A leucine flanked by two glycines stands out at this site on the target, an RlpA-like double-psi beta-barrel domain-containing protein from Agaricales fungi. The binder is a 117-residue nanobody. Every structure and binding effect described here, however plausible, is a prediction and has not been measured.

Target sequence: MPLSFSQEFSATWYTPNGGLGACGAPLQNIEHVVALSSDQYAEGSSCGRRVRVDYKENFVVATVGDLCPGCGPNGLDLTSSAFEKLASLDDGRILVAWHYE

Starting nanobody: QVQLQESGGGLVQPGGSLRLSCAASGSTFGILVVGWYRQAPGKQRELVAAISSGGITYYADSVKGRFTISRDNAKNTVYLQMNSLKPEDTAVYYCTAHLSAHPPPYWGQGTQVTVSS

Co-folded model of the target and the binder:
């Protein structure tokens, strides 16, 4: 039987600095928010869902609050505070496993 | 490219009502998140209300229960119904539109709302 592995996808970070997210709320850098690629954002139907992101021994749960137009399929863009739960901001871009909760 | 035109401002007595409109040119209006900001003299600009493309709304605490945001995508227009107006609502009100928090929004020119007896 084939082994199943969690697929890994790109995760980056950004600082919305109070800017209005696609889900209709202002986003602060200290909130754990994720911006989803267009396919996962699903024209807003994912707004408010919780996402668990795993990287090595670390994880974060973030709320969908935004759209990442420049993300590839299943790519994530996390607020800096959420990304910092996973890795140093200096890492810039990491490969993560994630799923909706 | 989106251009935004606000209208509906004016002078009103305390307790009165006004309806602001934000009309956008462009066929992509239905995918944009739209925000209303205000700036009173000597104060920083603040987000008052917002509506996502799917109709999810946000209100600042200072206006909850008094202001209602709505959208009519067929007319490329977002409305801000302002009821029970107070002198502290006096400000220039600006409409914004954009796809997400990543790029900066487009801003309208603003419409003055003055609440005084």

Residues are numbered sequentially along each chain, without an antibody numbering scheme. At the outset, the binder's Val33, Ala50 and His98 gather around that leucine, target Leu20. Each round mutates the parent sequence, meaning the best design so far, and is compared with it.

## Round 1

Q: Would Y58S be considered an affinity-maturing change?

A: No, it erodes predicted affinity. Tyr58 in CDR2 rests against target Pro26, whereas serine hydrogen-bonds to the backbone of target Gly24. Binder Leu99 also loses touch with target Leu67. Aromatic rings pair well with proline, and the new bond probably cannot repay that lost surface. Tyr58 stays.

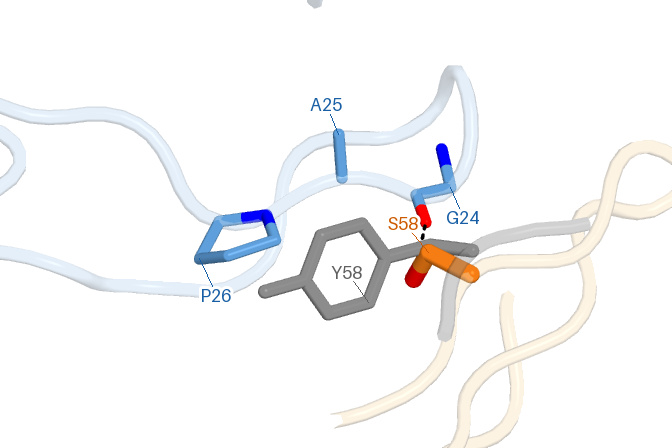
Y58S near target Gly24, Ala25 and Pro26, with the old side chain gray, the new one orange and target residues blue. These views use one predicted model apiece and draw its polar contacts as dashes; the description keeps to bonds found in a majority of the models.

## Round 2

Q: Statement: G54L+I56L+L99R would impair recognition of the target. True?

A: Not true; recognition is predicted to improve. In CDR2, Leu54 reaches target Glu43 and Gly44 where glycine had no steady partner, and Leu56 inherits isoleucine's contact with target Cys47. In CDR3, Arg99 keeps target Leu67 but lets go of Pro69. Binder Ala101 and His102 lose hydrogen bonds to the target backbone.

The surface added by Leu54 may outweigh these losses, though no mutation can be credited alone. All three enter the parent sequence.

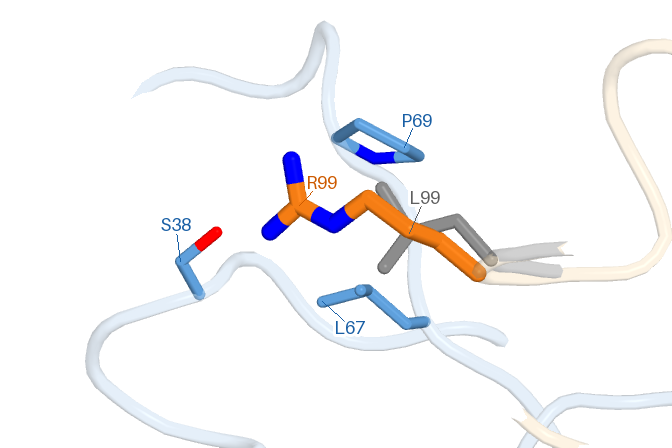
L99R beside target Ser38, Leu67 and Pro69.

## Round 3

Q: Is the S52H+R99V variant a stronger binder?

A: No, it is predicted to be much weaker. His52 in CDR2 keeps serine's contact with target Cys23 and adds hydrogen bonds to target Tyr41 and the Ala22 backbone. Val99 only grazes target Leu67, which arginine lay against.

Some contacts form elsewhere, but binder Leu54 and Leu56 leave target Glu43 and Cys47, and binder His98 loses its hydrogen bond to the target's Leu20 backbone. The bulkier histidine may displace CDR2. Neither mutation is kept.

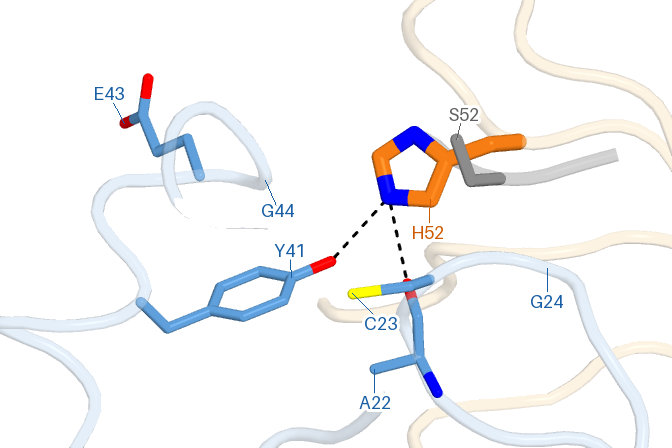
S52H among target Ala22, Cys23, Gly24, Tyr41, Glu43 and Gly44.

## Round 4

Q: Is it true that S52L+Y58I+H98F would leave binding to the target unaffected?

A: No, predicted binding drops sharply. In the parent sequence, Ser52 meets target Cys23, Tyr58 covers target Pro26, and His98 hydrogen-bonds to the backbone of target Leu20. The variant cannot be placed reliably, so its contacts are unknown. Crowding at 52, the missing ring at 58 or phenylalanine's inability to make that bond could each contribute. The set is dropped.

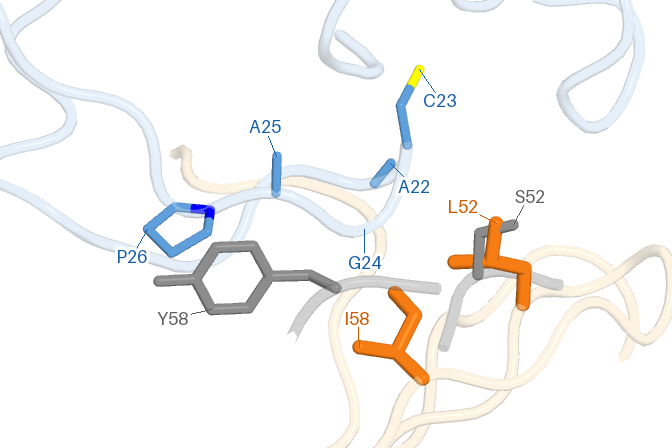
S52L and Y58I beside the target stretch from Ala22 to Pro26.

## Round 5

Q: Would A50V+S53W+Y58N be considered an affinity-maturing change?

A: No, it severely erodes predicted affinity. Before mutation, Ala50 touches target Leu20, Ser53 skims target Tyr41 and Glu43, and Tyr58 meets target Pro26. No trustworthy complex emerges afterward. Enlarging two small CDR2 residues while removing the ring may spoil the fit, but the effects cannot be separated. The parent sequence stands.

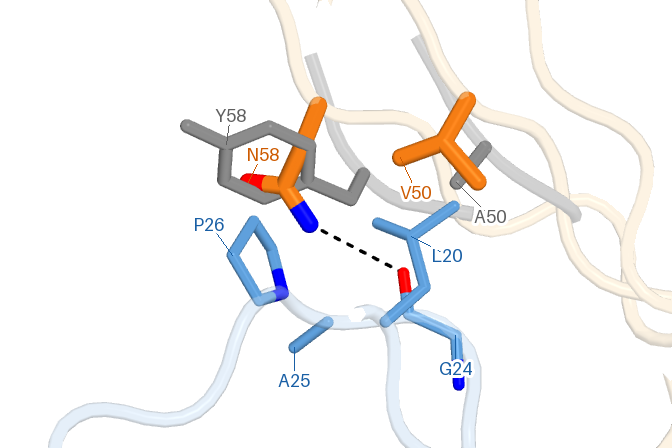
Y58N and A50V with target Leu20, Gly24, Ala25 and Pro26.

## Round 6

Q: Statement: G35E+H102K would impair recognition of the target. True?

A: True, recognition is predicted to be badly impaired. Gly35 in CDR1 lies just within reach of target Leu20, while His102 in CDR3 leans on target Tyr14 and hydrogen-bonds to Asp77. The variant's docking is uncertain. Lysine could in principle pair with the aspartate, but glutamate may force charge and bulk against the greasy leucine. Neither is retained.

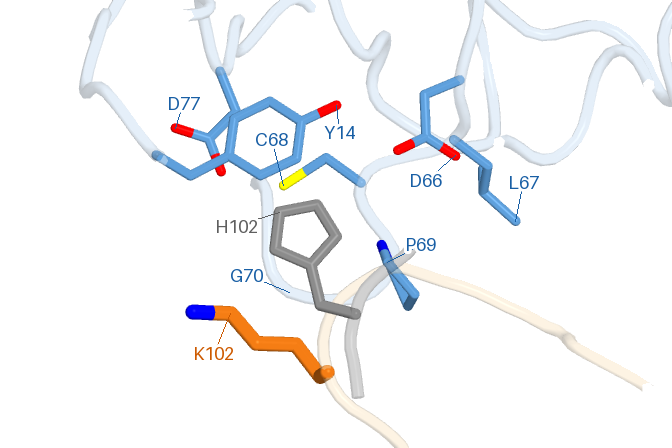
H102K, overlaid on the parent sequence's pose, near target Tyr14, Asp77 and the Asp66 to Gly70 loop.

## Round 7

Q: Is the L56H variant a stronger binder?

A: No, it is predicted to be weaker. Histidine touches target Cys47 just as leucine does, but binder His98 loses its hydrogen bond to the target's Leu20 backbone. A polar ring may suit the sulfur-bearing patch less well than an aliphatic side chain. Leu56 remains.

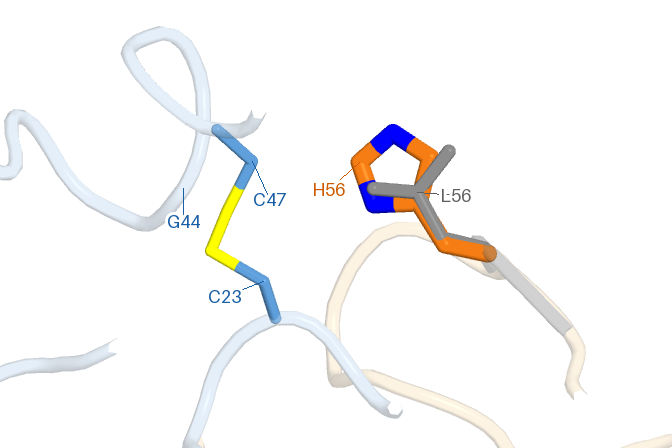
L56H next to target Cys23, Gly44 and Cys47.

## Round 8

Q: Is it true that V33N+S100R+A101S would leave binding to the target unaffected?

A: No, binding is expected to fall steeply. Val33 in CDR1 normally contacts target Leu20 and Ala22. In CDR3, Ser100 hydrogen-bonds to the target's Leu67 backbone, and Ala101 uses its own backbone to bond to target Asp66. The variant finds no dependable position. A polar amide at 33 and a long arginine at 100 are both plausible causes, and all three mutations are discarded.

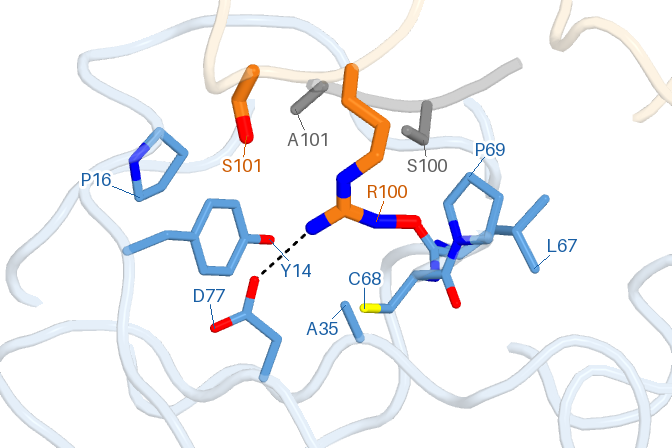
S100R and A101S with target residues including Tyr14, Leu67, Cys68 and Asp77.

## Round 9

Q: Would R99V be considered an affinity-maturing change?

A: No, it lowers predicted affinity. Arginine lies along target Leu67, whereas the shorter valine only brushes target Ala22, Leu67 and Pro69. Binder Leu47 and Ala101 gain contacts with target Leu20, apparently without compensating. Reach seems to matter, and Arg99 stays. The loss is milder than in round 3, suggesting that S52H adds a cost of its own there.

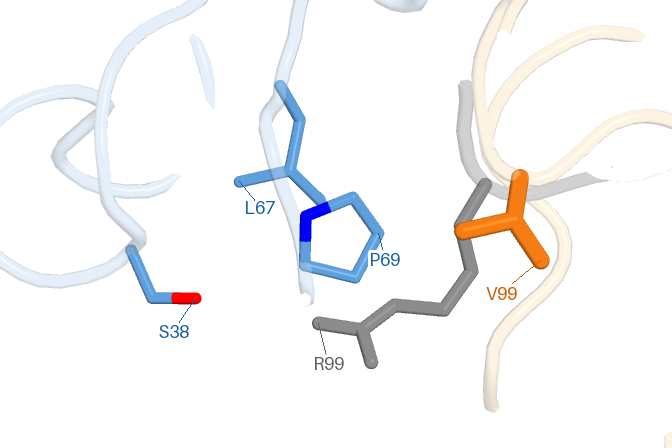
R99V beside target Ser38, Leu67 and Pro69.

## Round 10

Q: Statement: V33T+A50P+S53R would impair recognition of the target. True?

A: True, the predicted impairment is large. Val33 and Ala50 give target Leu20 nonpolar company, and Ser53 sits at the fringe near target Glu43. The mutant's binding mode is unresolved. Threonine brings a hydroxyl to the nonpolar patch and proline may distort the binder's strand, perhaps overwhelming any attraction between arginine and the glutamate. None carries forward.

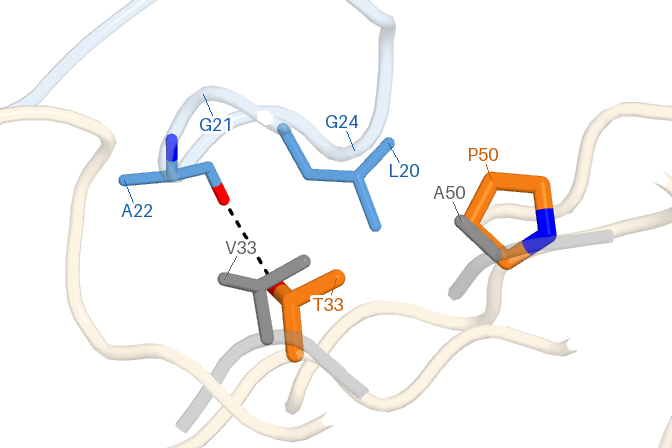
V33T and A50P facing target Leu20, Gly21, Ala22 and Gly24.

## Round 11

Q: Is the S52D+S100R variant a stronger binder?

A: No, it is computed to be far weaker. Two small, neutral serines, against target Cys23 and Leu67 respectively, give way to charged residues, and no convincing arrangement results. These spots may lack room or water for a charge, though either mutation could be responsible. Both serines stay.

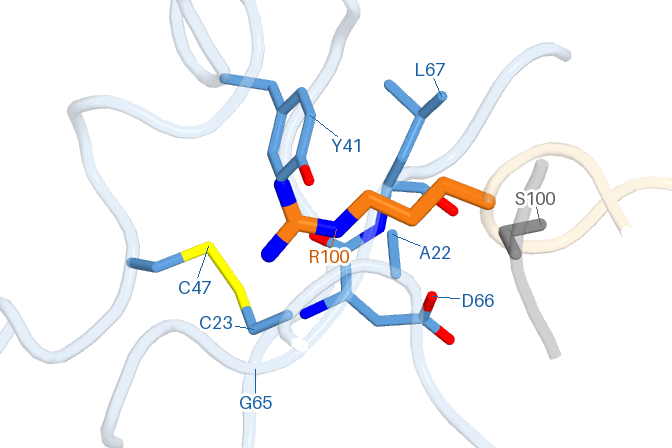
S100R, superimposed on the parent sequence's pose, with target residues including Ala22, Asp66 and Leu67.

## Round 12

Q: Is it true that S100I would leave binding to the target unaffected?

A: No, predicted binding drops heavily. Ser100 both touches target Leu67 and hydrogen-bonds to its backbone. With isoleucine, the nanobody no longer docks with any certainty. A branched, nonpolar side chain cannot offer that bond and may crowd the target loop. Ser100 is kept.

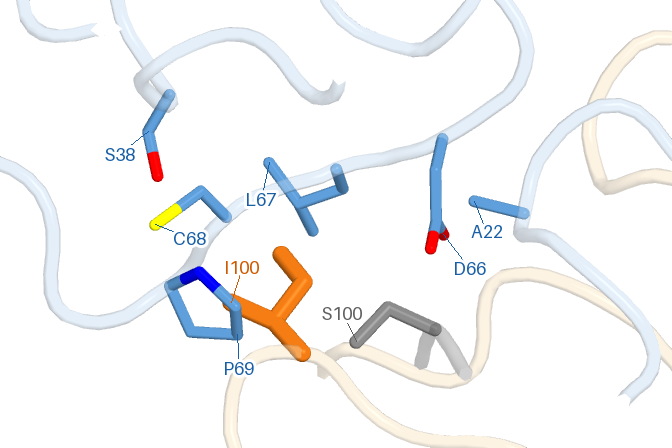
S100I, laid onto the parent sequence's pose, near target Ala22, Ser38 and Asp66 to Pro69.

## Round 13

Q: Would L54Y+R99L+S100E be considered an affinity-maturing change?

A: No, modelled affinity is greatly eroded. Leu54 ordinarily meets target Glu43 and Gly44, while Arg99 and Ser100 engage target Leu67. The new contacts cannot be established. Leucine at 99 is compatible with the starting complex, so suspicion falls more on the larger Tyr54 or on Glu100, which cannot donate serine's hydrogen bond. The set is rejected.

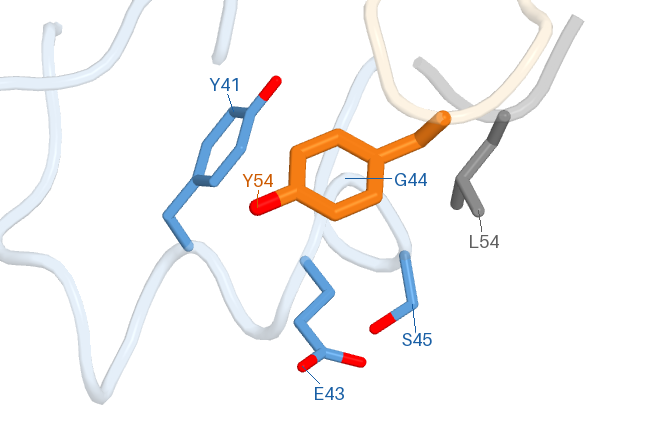
L54Y near target Tyr41, Glu43, Gly44 and Ser45.

## Round 14

Q: Statement: S52T+S53L+R99K would impair recognition of the target. True?

A: True, recognition is expected to suffer greatly. Thr52 still meets target Cys23, but Leu53 finds no steady partner and Lys99 has only a glancing contact with target Leu67. Binder His98 and Ser100 lose their bonds to the target backbone, and binder Leu54 leaves target Glu43.

Binder Leu32, Val33 and Leu47 gain the same contacts as in round 3, hinting at a similar unfavorable shift. The parent sequence is unchanged.

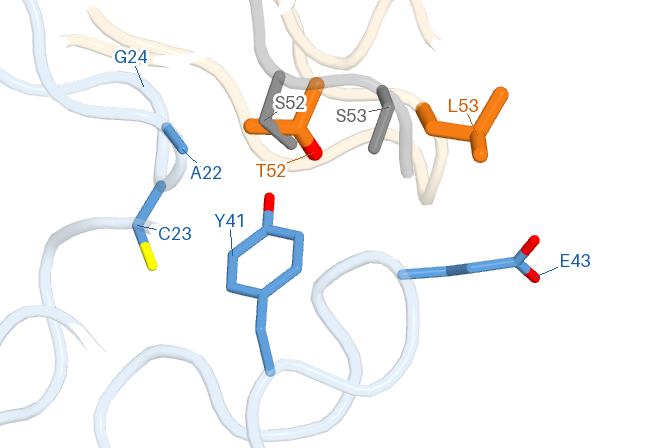
S52T and S53L with target Ala22, Cys23, Gly24, Tyr41 and Glu43.

## Round 15

Q: Is the H98G+H102R variant a stronger binder?

A: Yes, it is predicted to be stronger. Arg102 keeps histidine's contact with target Tyr14 and turns the hydrogen bond to target Asp77 into a salt bridge. Gly98 gives up target Leu20, but binder Ala101 now bonds backbone to backbone with it and touches target Gly19. Binder Arg99 loses its contact with target Leu67, and binder Ser100 its hydrogen bond there.

The charge pair and a resettled CDR3 may explain the gain, although neither mutation is tested alone. Both join the parent sequence.

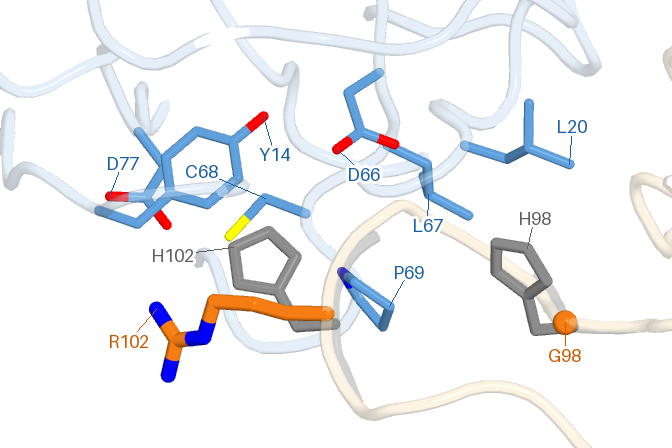
H102R and H98G with target residues including Tyr14, Leu20 and Asp77.

## Round 16

Q: Is it true that V33I would leave binding to the target unaffected?

A: No, computed binding drops substantially. Isoleucine contacts target Leu20 and Ala22 just as valine does, and binder Ser100 slips away from target Leu67. The contacts hardly explain so large a loss, though the space may be too snug for an extra carbon. Val33 stays.

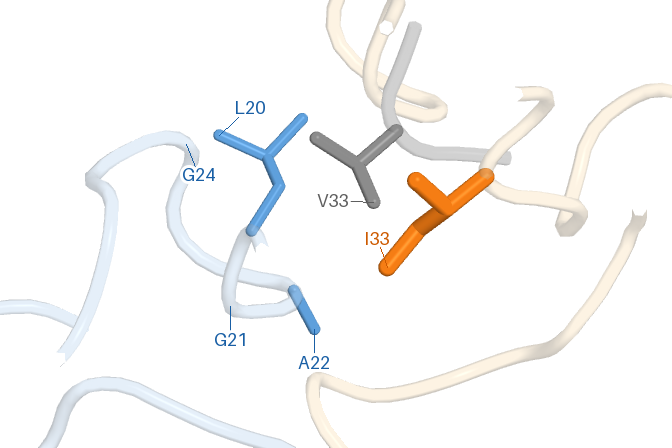
V33I beside target Leu20, Gly21, Ala22 and Gly24.

## Round 17

Q: Would P103E be considered an affinity-maturing change?

A: Yes, it matures predicted affinity. Neither proline nor glutamate at this CDR3 position steadily touches the target. However, binder Ser100 regains its hydrogen bond to the target's Leu67 backbone, and binder Arg102 reaches target Cys68. The effect is presumably indirect, with the loop seating better once proline's constraint is lifted. Glu103 enters the parent sequence.

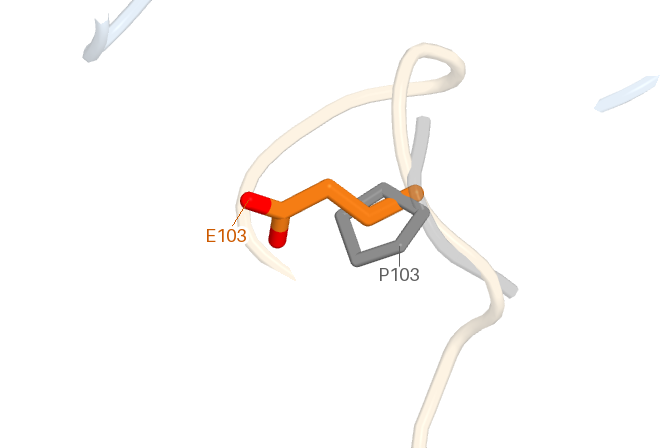
P103E, with no target residue close enough to be drawn.

## Round 18

Q: Statement: S100N would impair recognition of the target. True?

A: Not true; predicted recognition stays about steady. Asparagine preserves the hydrogen bond to the target's Leu67 backbone, although the close fit against that residue is lost and binder Arg102 leaves target Cys68. A compact hydrogen-bond donor appears to suffice. With no clear gain, Ser100 remains.

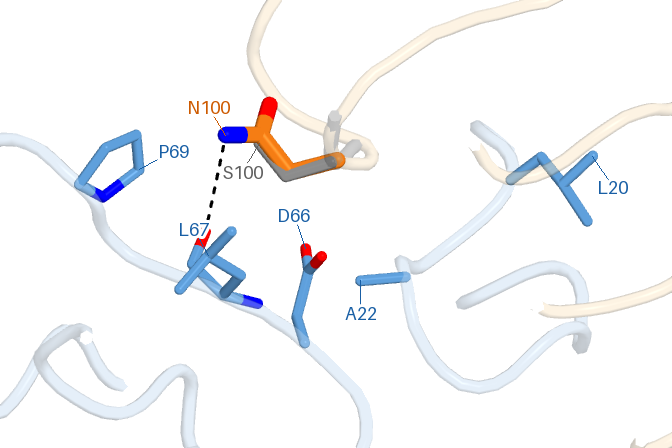
S100N among target Leu20, Ala22, Asp66, Leu67 and Pro69.

## The resulting design

The best design comes from round 17 and carries G54L+I56L+H98G+L99R+H102R+P103E. Its interface is modelled with confidence, and it is predicted to bind far better than the starting nanobody.

Final sequence: QVQLQESGGGLVQPGGSLRLSCAASGSTFGILVVGWYRQAPGKQRELVAAISSLGLTYYADSVKGRFTISRDNAKNTVYLQMNSLKPEDTAVYYCTAGRSAREPPYWGQGTQVTVSS

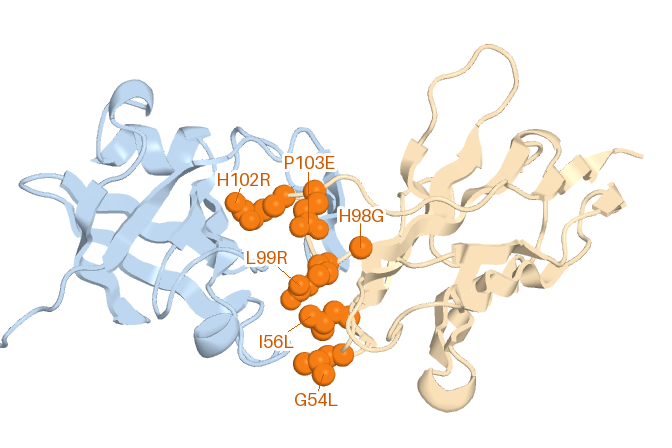
The final complex, with the target pale blue, the binder pale orange and side chains that differ from the start as orange spheres.

## What this target wants

Around target Leu20 and Ala22, the predictions favor small nonpolar binder residues, Val33 and Ala50. Target Pro26 suits the binder's Tyr58 ring, accompanied by framework Leu47. The rest of CDR2 does best with a small Ser52 against target Cys23, Leu54 at target Glu43 and Gly44, and an aliphatic Leu56 at target Cys47.

In CDR3, the predictions favor a long Arg99, which ends up against target Pro69, and serine or asparagine at 100 to bond to the target's Leu67 backbone. Binder Ala101 supplies backbone hydrogen bonds to target Leu20 and Asp66. Arg102, introduced together with Gly98, lies against target Tyr14 and pairs with Asp77, while Glu103 appears to help indirectly.

The clearest choices to avoid are isoleucine at 33 or 100, followed by histidine at 56, serine at 58 and valine at 99. Larger or charged residues at 50, 52 and 53, and charged ones at 100, also fare poorly in the predictions, though only combinations test them.